The target is a transposase IS200-like domain-containing protein from Planctomycetota.

Target sequence: MIYFMIEPFTYFITWTTYGTWLPGDRRGWRKTNNGNQPPQLLLEQWSRNQMQQRPVLLNQIQRNKVETVCHEHAEIRGWFIHAISVRSNHVHIAVTADSEPKIVRDQFKANATRVLRLDPDPVSNQKIWSRGGDTELIDGGEESLERVVLYITEAQDRKDRDHFQ

Starting minibinder sequence: MERPITLKHRQAGRAGAEFEVEKLPDGSWRYTKTRGDRTDSAVVPTFREAMNAIFDQMKRLRQ

The predicted pose of the binder on its target:
């Protein structure tokens, strides 16, 4: 063995489609340097005014393809997906992997991009995803893992009931 | 009643193994390896121990 094996860690990974992750949204915006942040709605309007392309929304076929390729990639890499939700505007994954969190995220994103661009009717002529995405270490608090998995699963349930984004 | 959280996952490793992890009512964790018609499982106190065991098994299958 050339190097010691990297111990696996569990991550909660989130990334969004282009134009749908707005800075005023709780799901990943960060405060700027103002201490008394105005209402999030104002920040969302500002972000929408800065867009250069139409927002990307995934249809059900595209969502299924992204979910499938993420599972396929995890099988290839020996990563363990605990939960995944692919919605019209974002992806959530709870995964245990023996790789750095940004590498794990970026490989899922790259494979999702590849499968979406291979289709005869791709979103291929524009930016599909917002840059980056959140990676959060689930540091062995078992209740934190359970909450993340429940959150991901509940989001899937609401998506099915909503029918409508 | 016990907390009803069950976390079950299937992961096909190299050589066709499948793995599953489940939180038990007493807070411990069971991991299960299925390969062909053979199923092996063990119970460990923590999620981290279960994941480490699964990853060790997957690495052995690569050899």
């Amino acid at each position: 063995m050339i190097y010691f094996m990297i111990e696996p860690f569990t991550y909660f990974i989130t990334w969004t489609t282009y134009g749908t992750w707005l800075p005023g949204d709780r799901r990943g915006w960060r405060k700027t340097n103002n201490g008394n942040q105005p209402p999030q709605l104002l920040l969302e309007q500002w972000s929408r005014n800065q867009m250069q392309q139409r927002p990307v929304l995934l249809n059900q076929i595209q969502r299924n393809k992204v979910e499938t390729v993420c599972h396929e990639h995890a099988e290839i890499r020996g990563w363990f997906i605990h939960a995944i939700s692919v919605r019209s505007n974002h992806v959530h994954i709870a995964v245990t992997a023996d790789s750095e969190p940004k590498i794990v995220r970026d490989q899922f994103k790259a494979n999702a991009t590849r499968v979406l661009r291979l289709d005869p009717d791709p979103v291929s002529n524009q930016k599909i995803w917002s840059r980056g995405g959140d990676t959060e270490l689930i540091d062995g608090g078992e209740e934190s893992l359970e909450r993340v998995v429940l959150y991901i699963t509940e989001a899937q349930d609401r998506k099915d009931r909503d029918h409508f984004q | 009643m016990e907390r009803p959280i069950t976390l079950k996952h299937r992961q096909a490793g190299r050589a066709g193994a499948e793995f599953e992890v489940e939180k038990l009512p007493d807070g411990s964790w069971r991991y299960t390896k299925t390969r062909g018609d053979r199923t092996d499982s063990a119970v460990v106190p923590t999620f981290r121990e279960a994941m480490n065991a699964i990853f060790d098994q997957m690495k052995r299958l690569r050899q």

Structures and outcomes here are both computed, so every change in binding is a prediction rather than a measurement.

Trial 1 puts L7M/I54K into the starting design, the first baseline, and ranks far worse. In the baseline, L7 on the binder's first strand rests against target L145 and V149, while I54 on its helix lies against target F80. The variant cannot be placed on the target with confidence. A charged lysine beside the F80 ring is a plausible cause, though the methionine may also contribute.

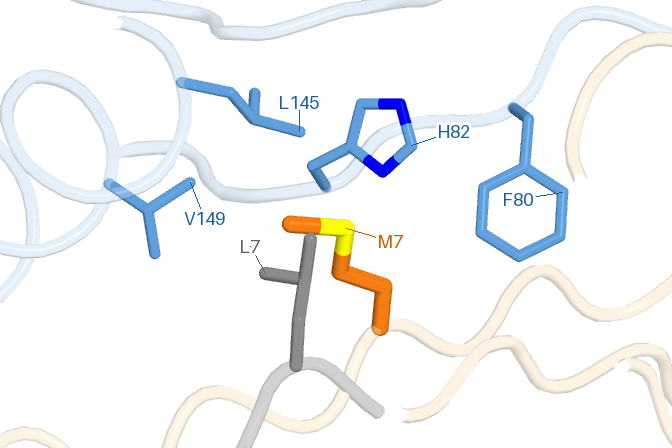
L7M near target F80, H82, L145 and V149, with the variant overlaid on the baseline pose, the old side chain gray, the new one orange and target residues blue. Dashes in these pictures mark polar contacts in a single prediction; the text counts only contacts that most of the models share.

Trial 2, F47H/K59R, ranks better and becomes the baseline. Both positions are on the binder's helix. H47 keeps the phenylalanine's packing against target H82 and L145 and adds contact with target E142, including a backbone hydrogen bond. R59 preserves the salt bridge to target D98 and trades contact with target M5 for packing and a backbone hydrogen bond at target I6. Binder F55 also reaches target W79. A polar ring may suit the acidic neighbor, and arginine offers more hydrogen bond donors than lysine, but neither mutation can be credited alone.

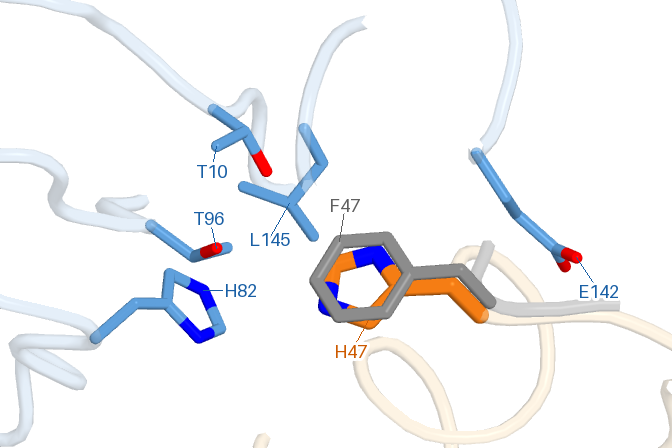
F47H with target T10, H82, T96, E142 and L145.

With M51G/F55W/R59Q, trial 3 ranks far worse. Binder M51 normally sits against target F80, H82 and T96, and binder F55 fills a site lined by target P8, G78, W79 and T96 through D98. No reliable pose emerges for the variant. Glycine removes a packing side chain and can weaken a helix, tryptophan may be too bulky, and glutamine lacks the charge that pairs with target D98.

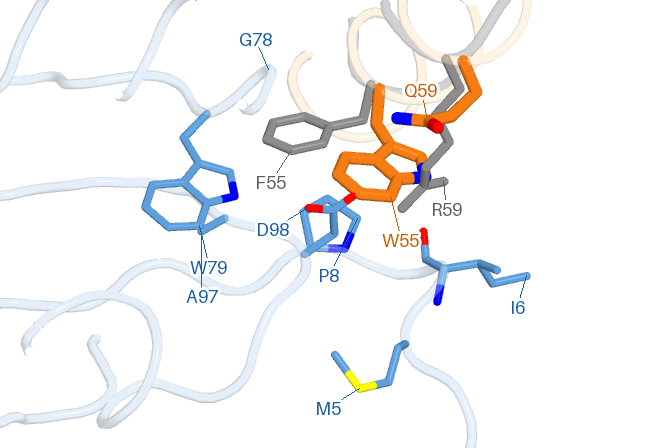
F55W/R59Q overlaid on the baseline pose, near target I6, P8, W79 and D98.

F55Y/R59H, in trial 4, also ranks far worse. The variant's position is too uncertain to read contacts from. Tyrosine adds a hydroxyl to the binder's closely surrounded F55 ring, where it may find neither room nor a partner. Histidine is shorter than arginine and mostly neutral, so it is unlikely to reproduce the links to target I6 and D98.

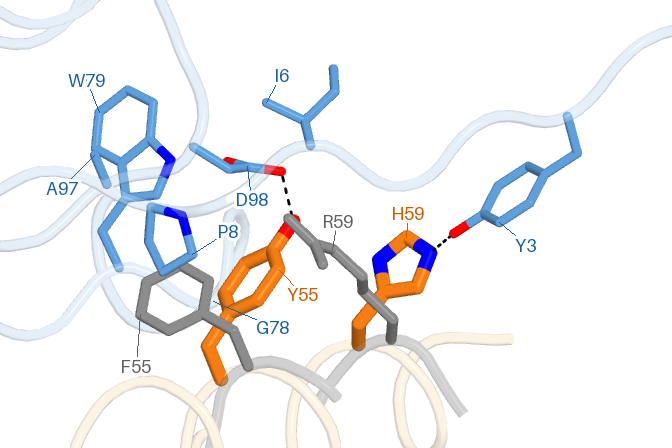
F55Y/R59H among target I6, P8, G78, W79 and D98.

Trial 5 combines H9F/F55Y and ranks far worse, with no dependable model of the complex. In the baseline, H9 on the binder's first strand touches target F80, H82 and A83 and hydrogen bonds to the H82 backbone. A phenylalanine side chain cannot make such a bond. Since this trial and the previous one share F55Y, suspicion falls on the tyrosine, although neither tests it alone.

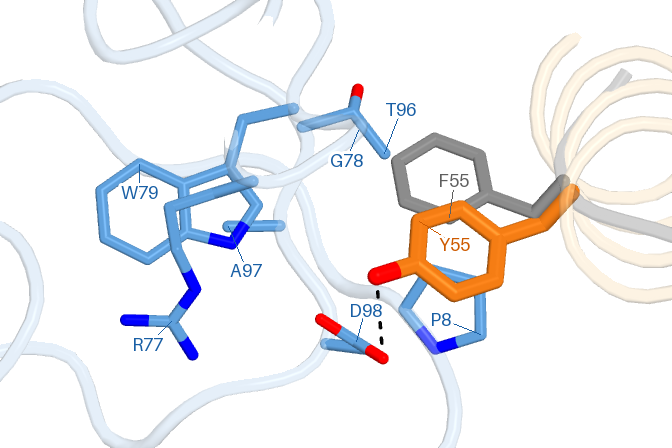
F55Y with target P8, G78, W79, T96, A97 and D98.

In trial 6, I5Y/H9N/F19Q ranks worse. The binder's loop residue 5 still leans on target E146, and residue 19 on its second strand still only grazes target F80. Binder N9 keeps contact with F80 but bonds to the target backbone at W79 instead of H82. Meanwhile, binder L7 moves from target L145 and V149 to F80 and H82, and binder W29 loses its hydrogen bond to target E142. Together these changes suggest that the sheet slips away from a useful hydrophobic patch.

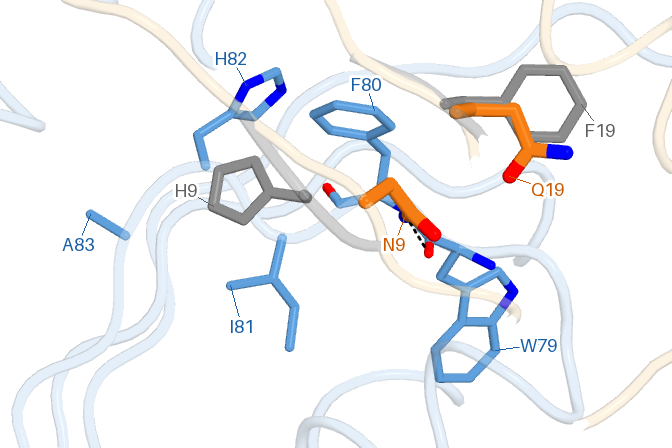
H9N/F19Q beside target W79, F80, I81, H82 and A83.

Trial 7, Q11N/E20M/H47Y, ranks far worse. On the binder's first strand, Q11 packs against target W79 and bonds to its backbone, whereas the shorter N11 holds no stable contact. On the second strand, M20 loses the glutamate's faint touch on target F80. Binder Y47 keeps target L145 and bonds to target T10 and T96, but gives up H82 and E142. Binder H9 also lets go of target H82. The new hydrogen bonds apparently do not make up for these losses.

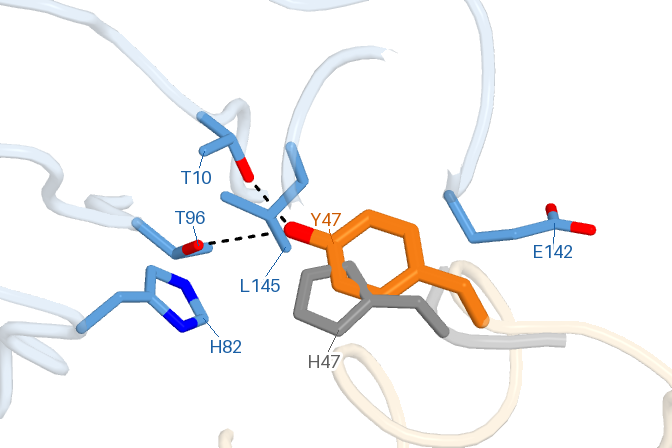
H47Y with target T10, H82, T96, E142 and L145.

I5M/F19W leaves the ranking about the same in trial 8 and is not kept. The methionine loses the isoleucine's contact with target E146, and the tryptophan, despite its size, still only brushes target F80. Binder H9 and Q11 also lose their hydrogen bonds to the target backbone. The contacts do not explain why this costs so little, but those particular bonds seem dispensable.

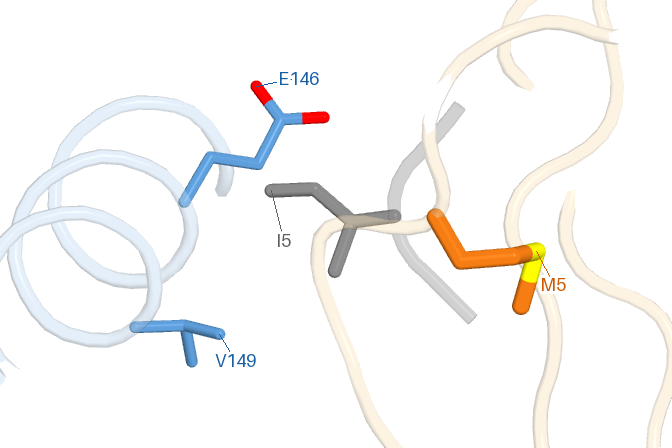
I5M near target E146 and V149.

Trial 9 introduces P45N/H47R/R59K and ranks far worse. Binder P45 sits in the loop before the helix, just within reach of target E142, and may matter more for shaping that loop than for contact. Arginine at 47 replaces a compact ring against target H82 and L145 with a long charged chain. The starting design already accommodates lysine at 59, so the other two mutations are likelier causes, though there is no trustworthy pose to check.

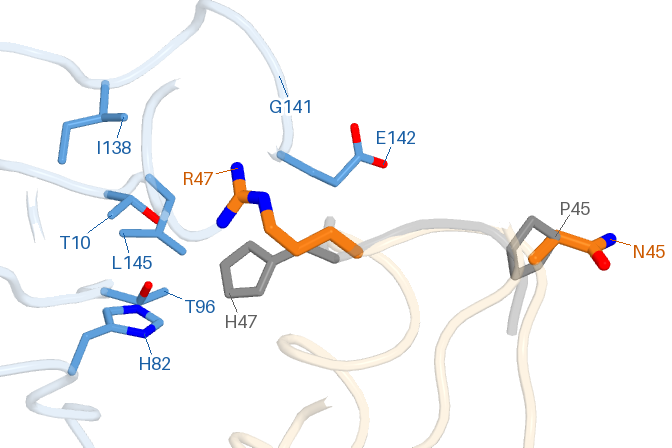
P45N/H47R near target H82, G141, E142 and L145.

In trial 10, H9T/R59Y ranks about level with the baseline, which stays. Binder T9 still packs against target F80 and H82, without the histidine's hydrogen bond. Binder Y59 exchanges the links to target I6 and D98 for packing on target Y3 and M5, and binder R48 gains contact with target F9. New packing may offset the lost polar bonds, or one mutation may mask the other's cost.

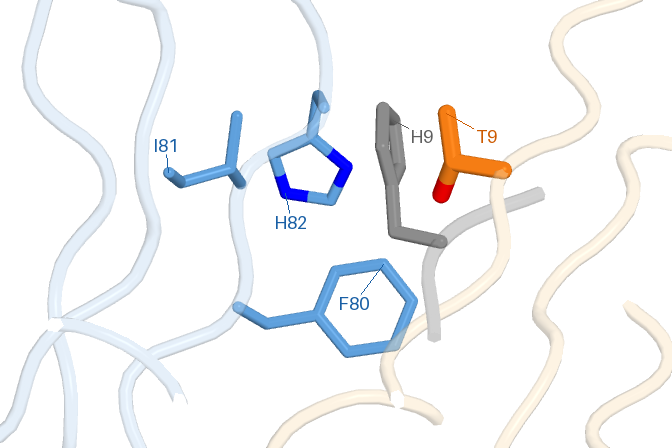
H9T with target F80, I81 and H82, the baseline binder overlaid on the new pose.

H9R/Q11Y/R59K ranks worse in trial 11. Neither R9 nor Y11 on the binder keeps a steady hold on the target, where their predecessors cover W79, F80, H82 and A83. Binder K59 scarcely reaches target D98. In addition, binder L7 loses target L145 and binder H47 loses its backbone bond to target E142. The larger side chains may fit poorly where the binder's first strand meets the target.

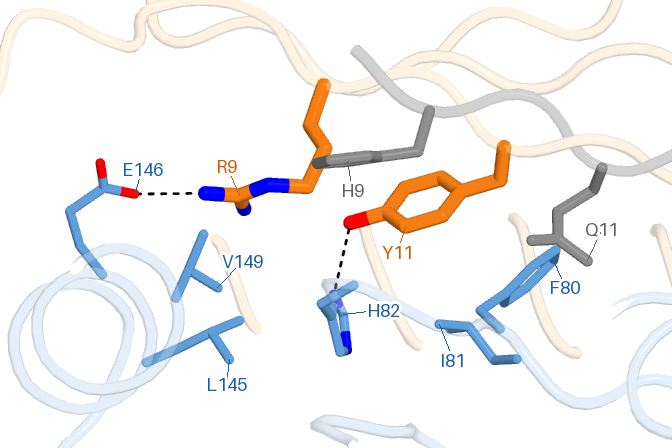
H9R/Q11Y near target F80, I81, H82 and V149, the baseline binder overlaid on the new pose.

Trial 12, A12P/G13A, ranks better, and both mutations are carried forward. On the binder's first strand, P12 packs against target E75 as the alanine did, and A13 adds only a light touch there. Elsewhere, binder L7 trades target L145 for E146, binder R48 gains target F9, and binder Q11 loses its bond to the target W79 backbone. These exchanges do not clearly explain the gain. Both mutations restrict backbone motion, so they may help hold this segment in a suitable shape.

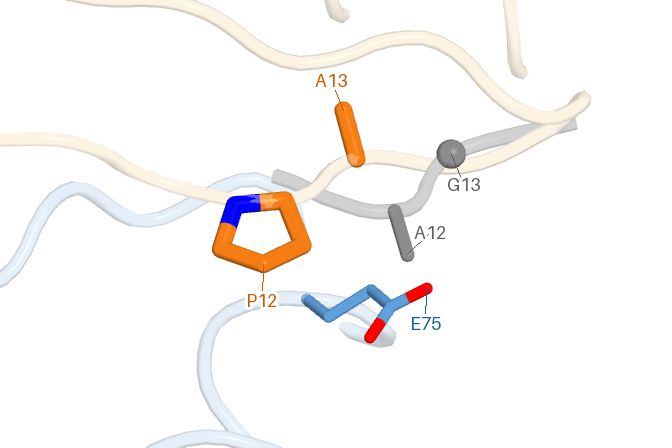
A12P/G13A beside target E75.

With H9I/F55L/D56A, trial 13 ranks better and sets a new baseline. Binder I9 packs against target F80 and H82, dropping the histidine's hydrogen bond and its contact with target V149. Binder L55 keeps target P8, T96 and A97 from the phenylalanine's wider footprint, while position 56 has no stable contact before or after. Binder L7 regains target L145 and binder R14 meets target I76, although R59 loses its bond to target I6. Isoleucine suits a strand, leucine may fit its site more easily, and alanine favors a helix more than aspartate does. Any of these could underlie the gain.

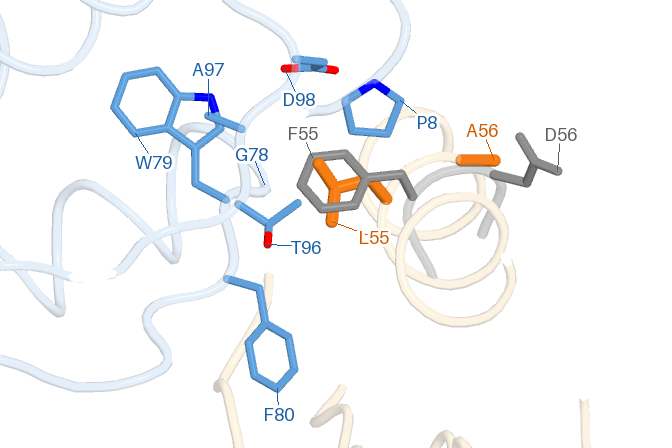
F55L/D56A with target P8, G78, W79, T96, A97 and D98.

Trial 14 makes Q11V/M51Y/R59V and ranks far worse. In the baseline, binder Q11 lies against target W79 and F80 and bonds to the I81 backbone, while binder R59 pairs with target D98. Valine has neither their reach nor their polar groups. Tyrosine may also crowd the space that the binder's flexible M51 fills among target F80, H82 and T96. The variant finds no convincing pose, so these remain inferences.

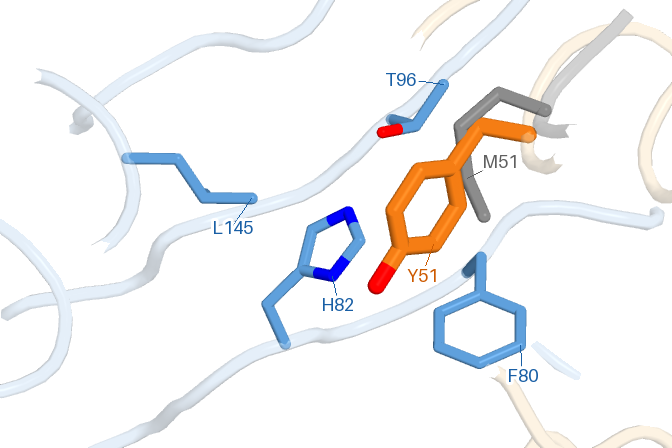
M51Y overlaid on the baseline pose, among target F80, H82, T96 and L145.

E2M/Q11I, in trial 15, likewise ranks far worse, and its placement on the target is uncertain. Binder E2 is a loop residue with no lasting target contact, which makes Q11I the likelier cause. Isoleucine puts a branched, nonpolar side chain where glutamine reaches the target I81 backbone. Asparagine, tyrosine and valine at this position also appear in variants that rank worse, suggesting that both glutamine's shape and its polarity matter.

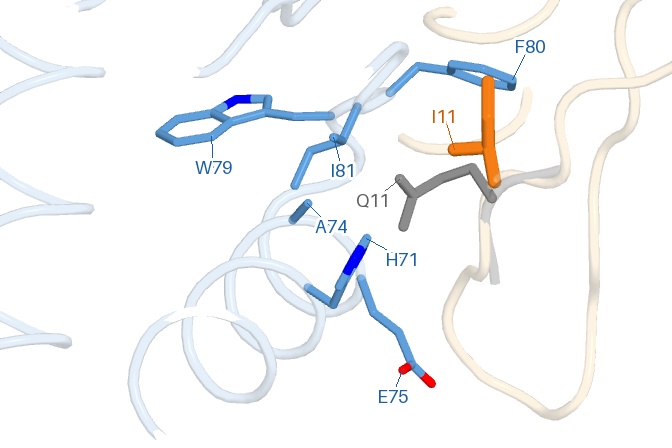
Q11I overlaid on the baseline pose, near target A74, E75, W79, F80 and I81.

Trial 16, I54V/R59T, ranks far worse. Binder V54 still touches target F80, and binder T59 replaces the salt bridge to target D98 with a hydrogen bond. Looser packing and a lost charge pair may add up, but the drop is large for such modest contact changes. Trial 10 gives up the same salt bridge at little cost, perhaps because tyrosine finds other packing that threonine does not.

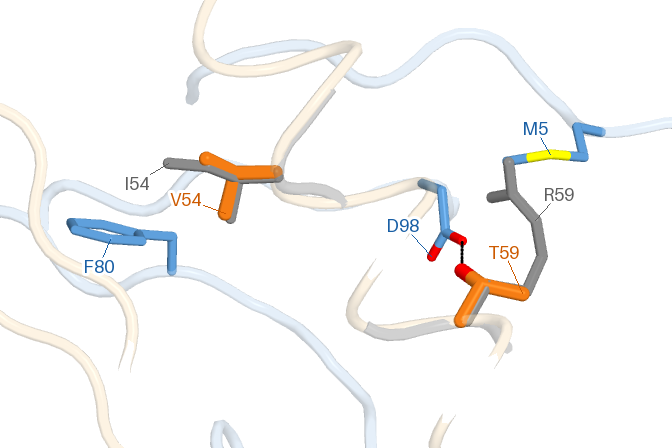
I54V/R59T with target M5, F80 and D98.

The best design overall comes from trial 13 and carries H9I/A12P/G13A/F47H/F55L/D56A/K59R. It ranks far better than the starting design, and its interface is predicted with confidence.

Final sequence: MERPITLKIRQPARAGAEFEVEKLPDGSWRYTKTRGDRTDSAVVPTHREAMNAILAQMRRLRQ

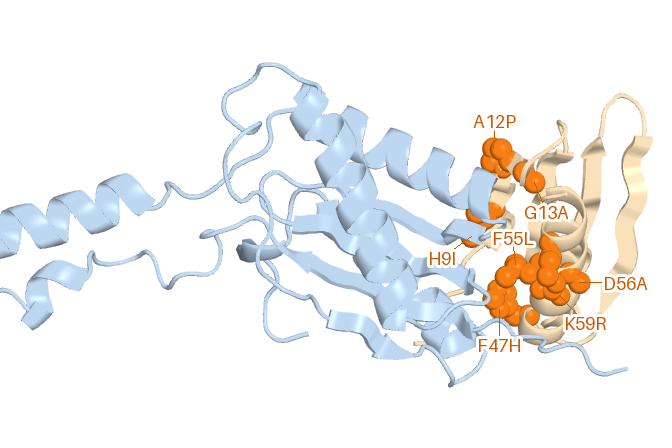
The whole final complex, with the target pale blue, the binder pale orange and side chains that differ from the start as orange spheres.

Against this target, the predictions favor a hydrophobic center around target F80 and H82, supplied by binder I9, V21, M51 and I54. Binder L7 covers target L145 and V149, and a moderately sized nonpolar residue at binder 55, leucine in the best design, covers target P8, T96 and A97. Binder 47 suits a compact ring such as histidine, binder 11 suits glutamine, and the proline and alanine pair is favored at 12 and 13. Around this center, positive binder residues meet the target's acids: K23 pairs with E146, R48 with E7, and R59 and R62 with D98.

The predictions argue against tyrosine or tryptophan at binder 55, glycine or tyrosine at 51, lysine or valine at 54, tyrosine or arginine at 47, and replacing Q11. At binder 9, isoleucine and threonine fare better than phenylalanine, asparagine or arginine, and at 59 arginine is the best supported choice, with tyrosine tolerated. All these preferences come from mutations made in combination, so they are firmer as a pattern than at any single position.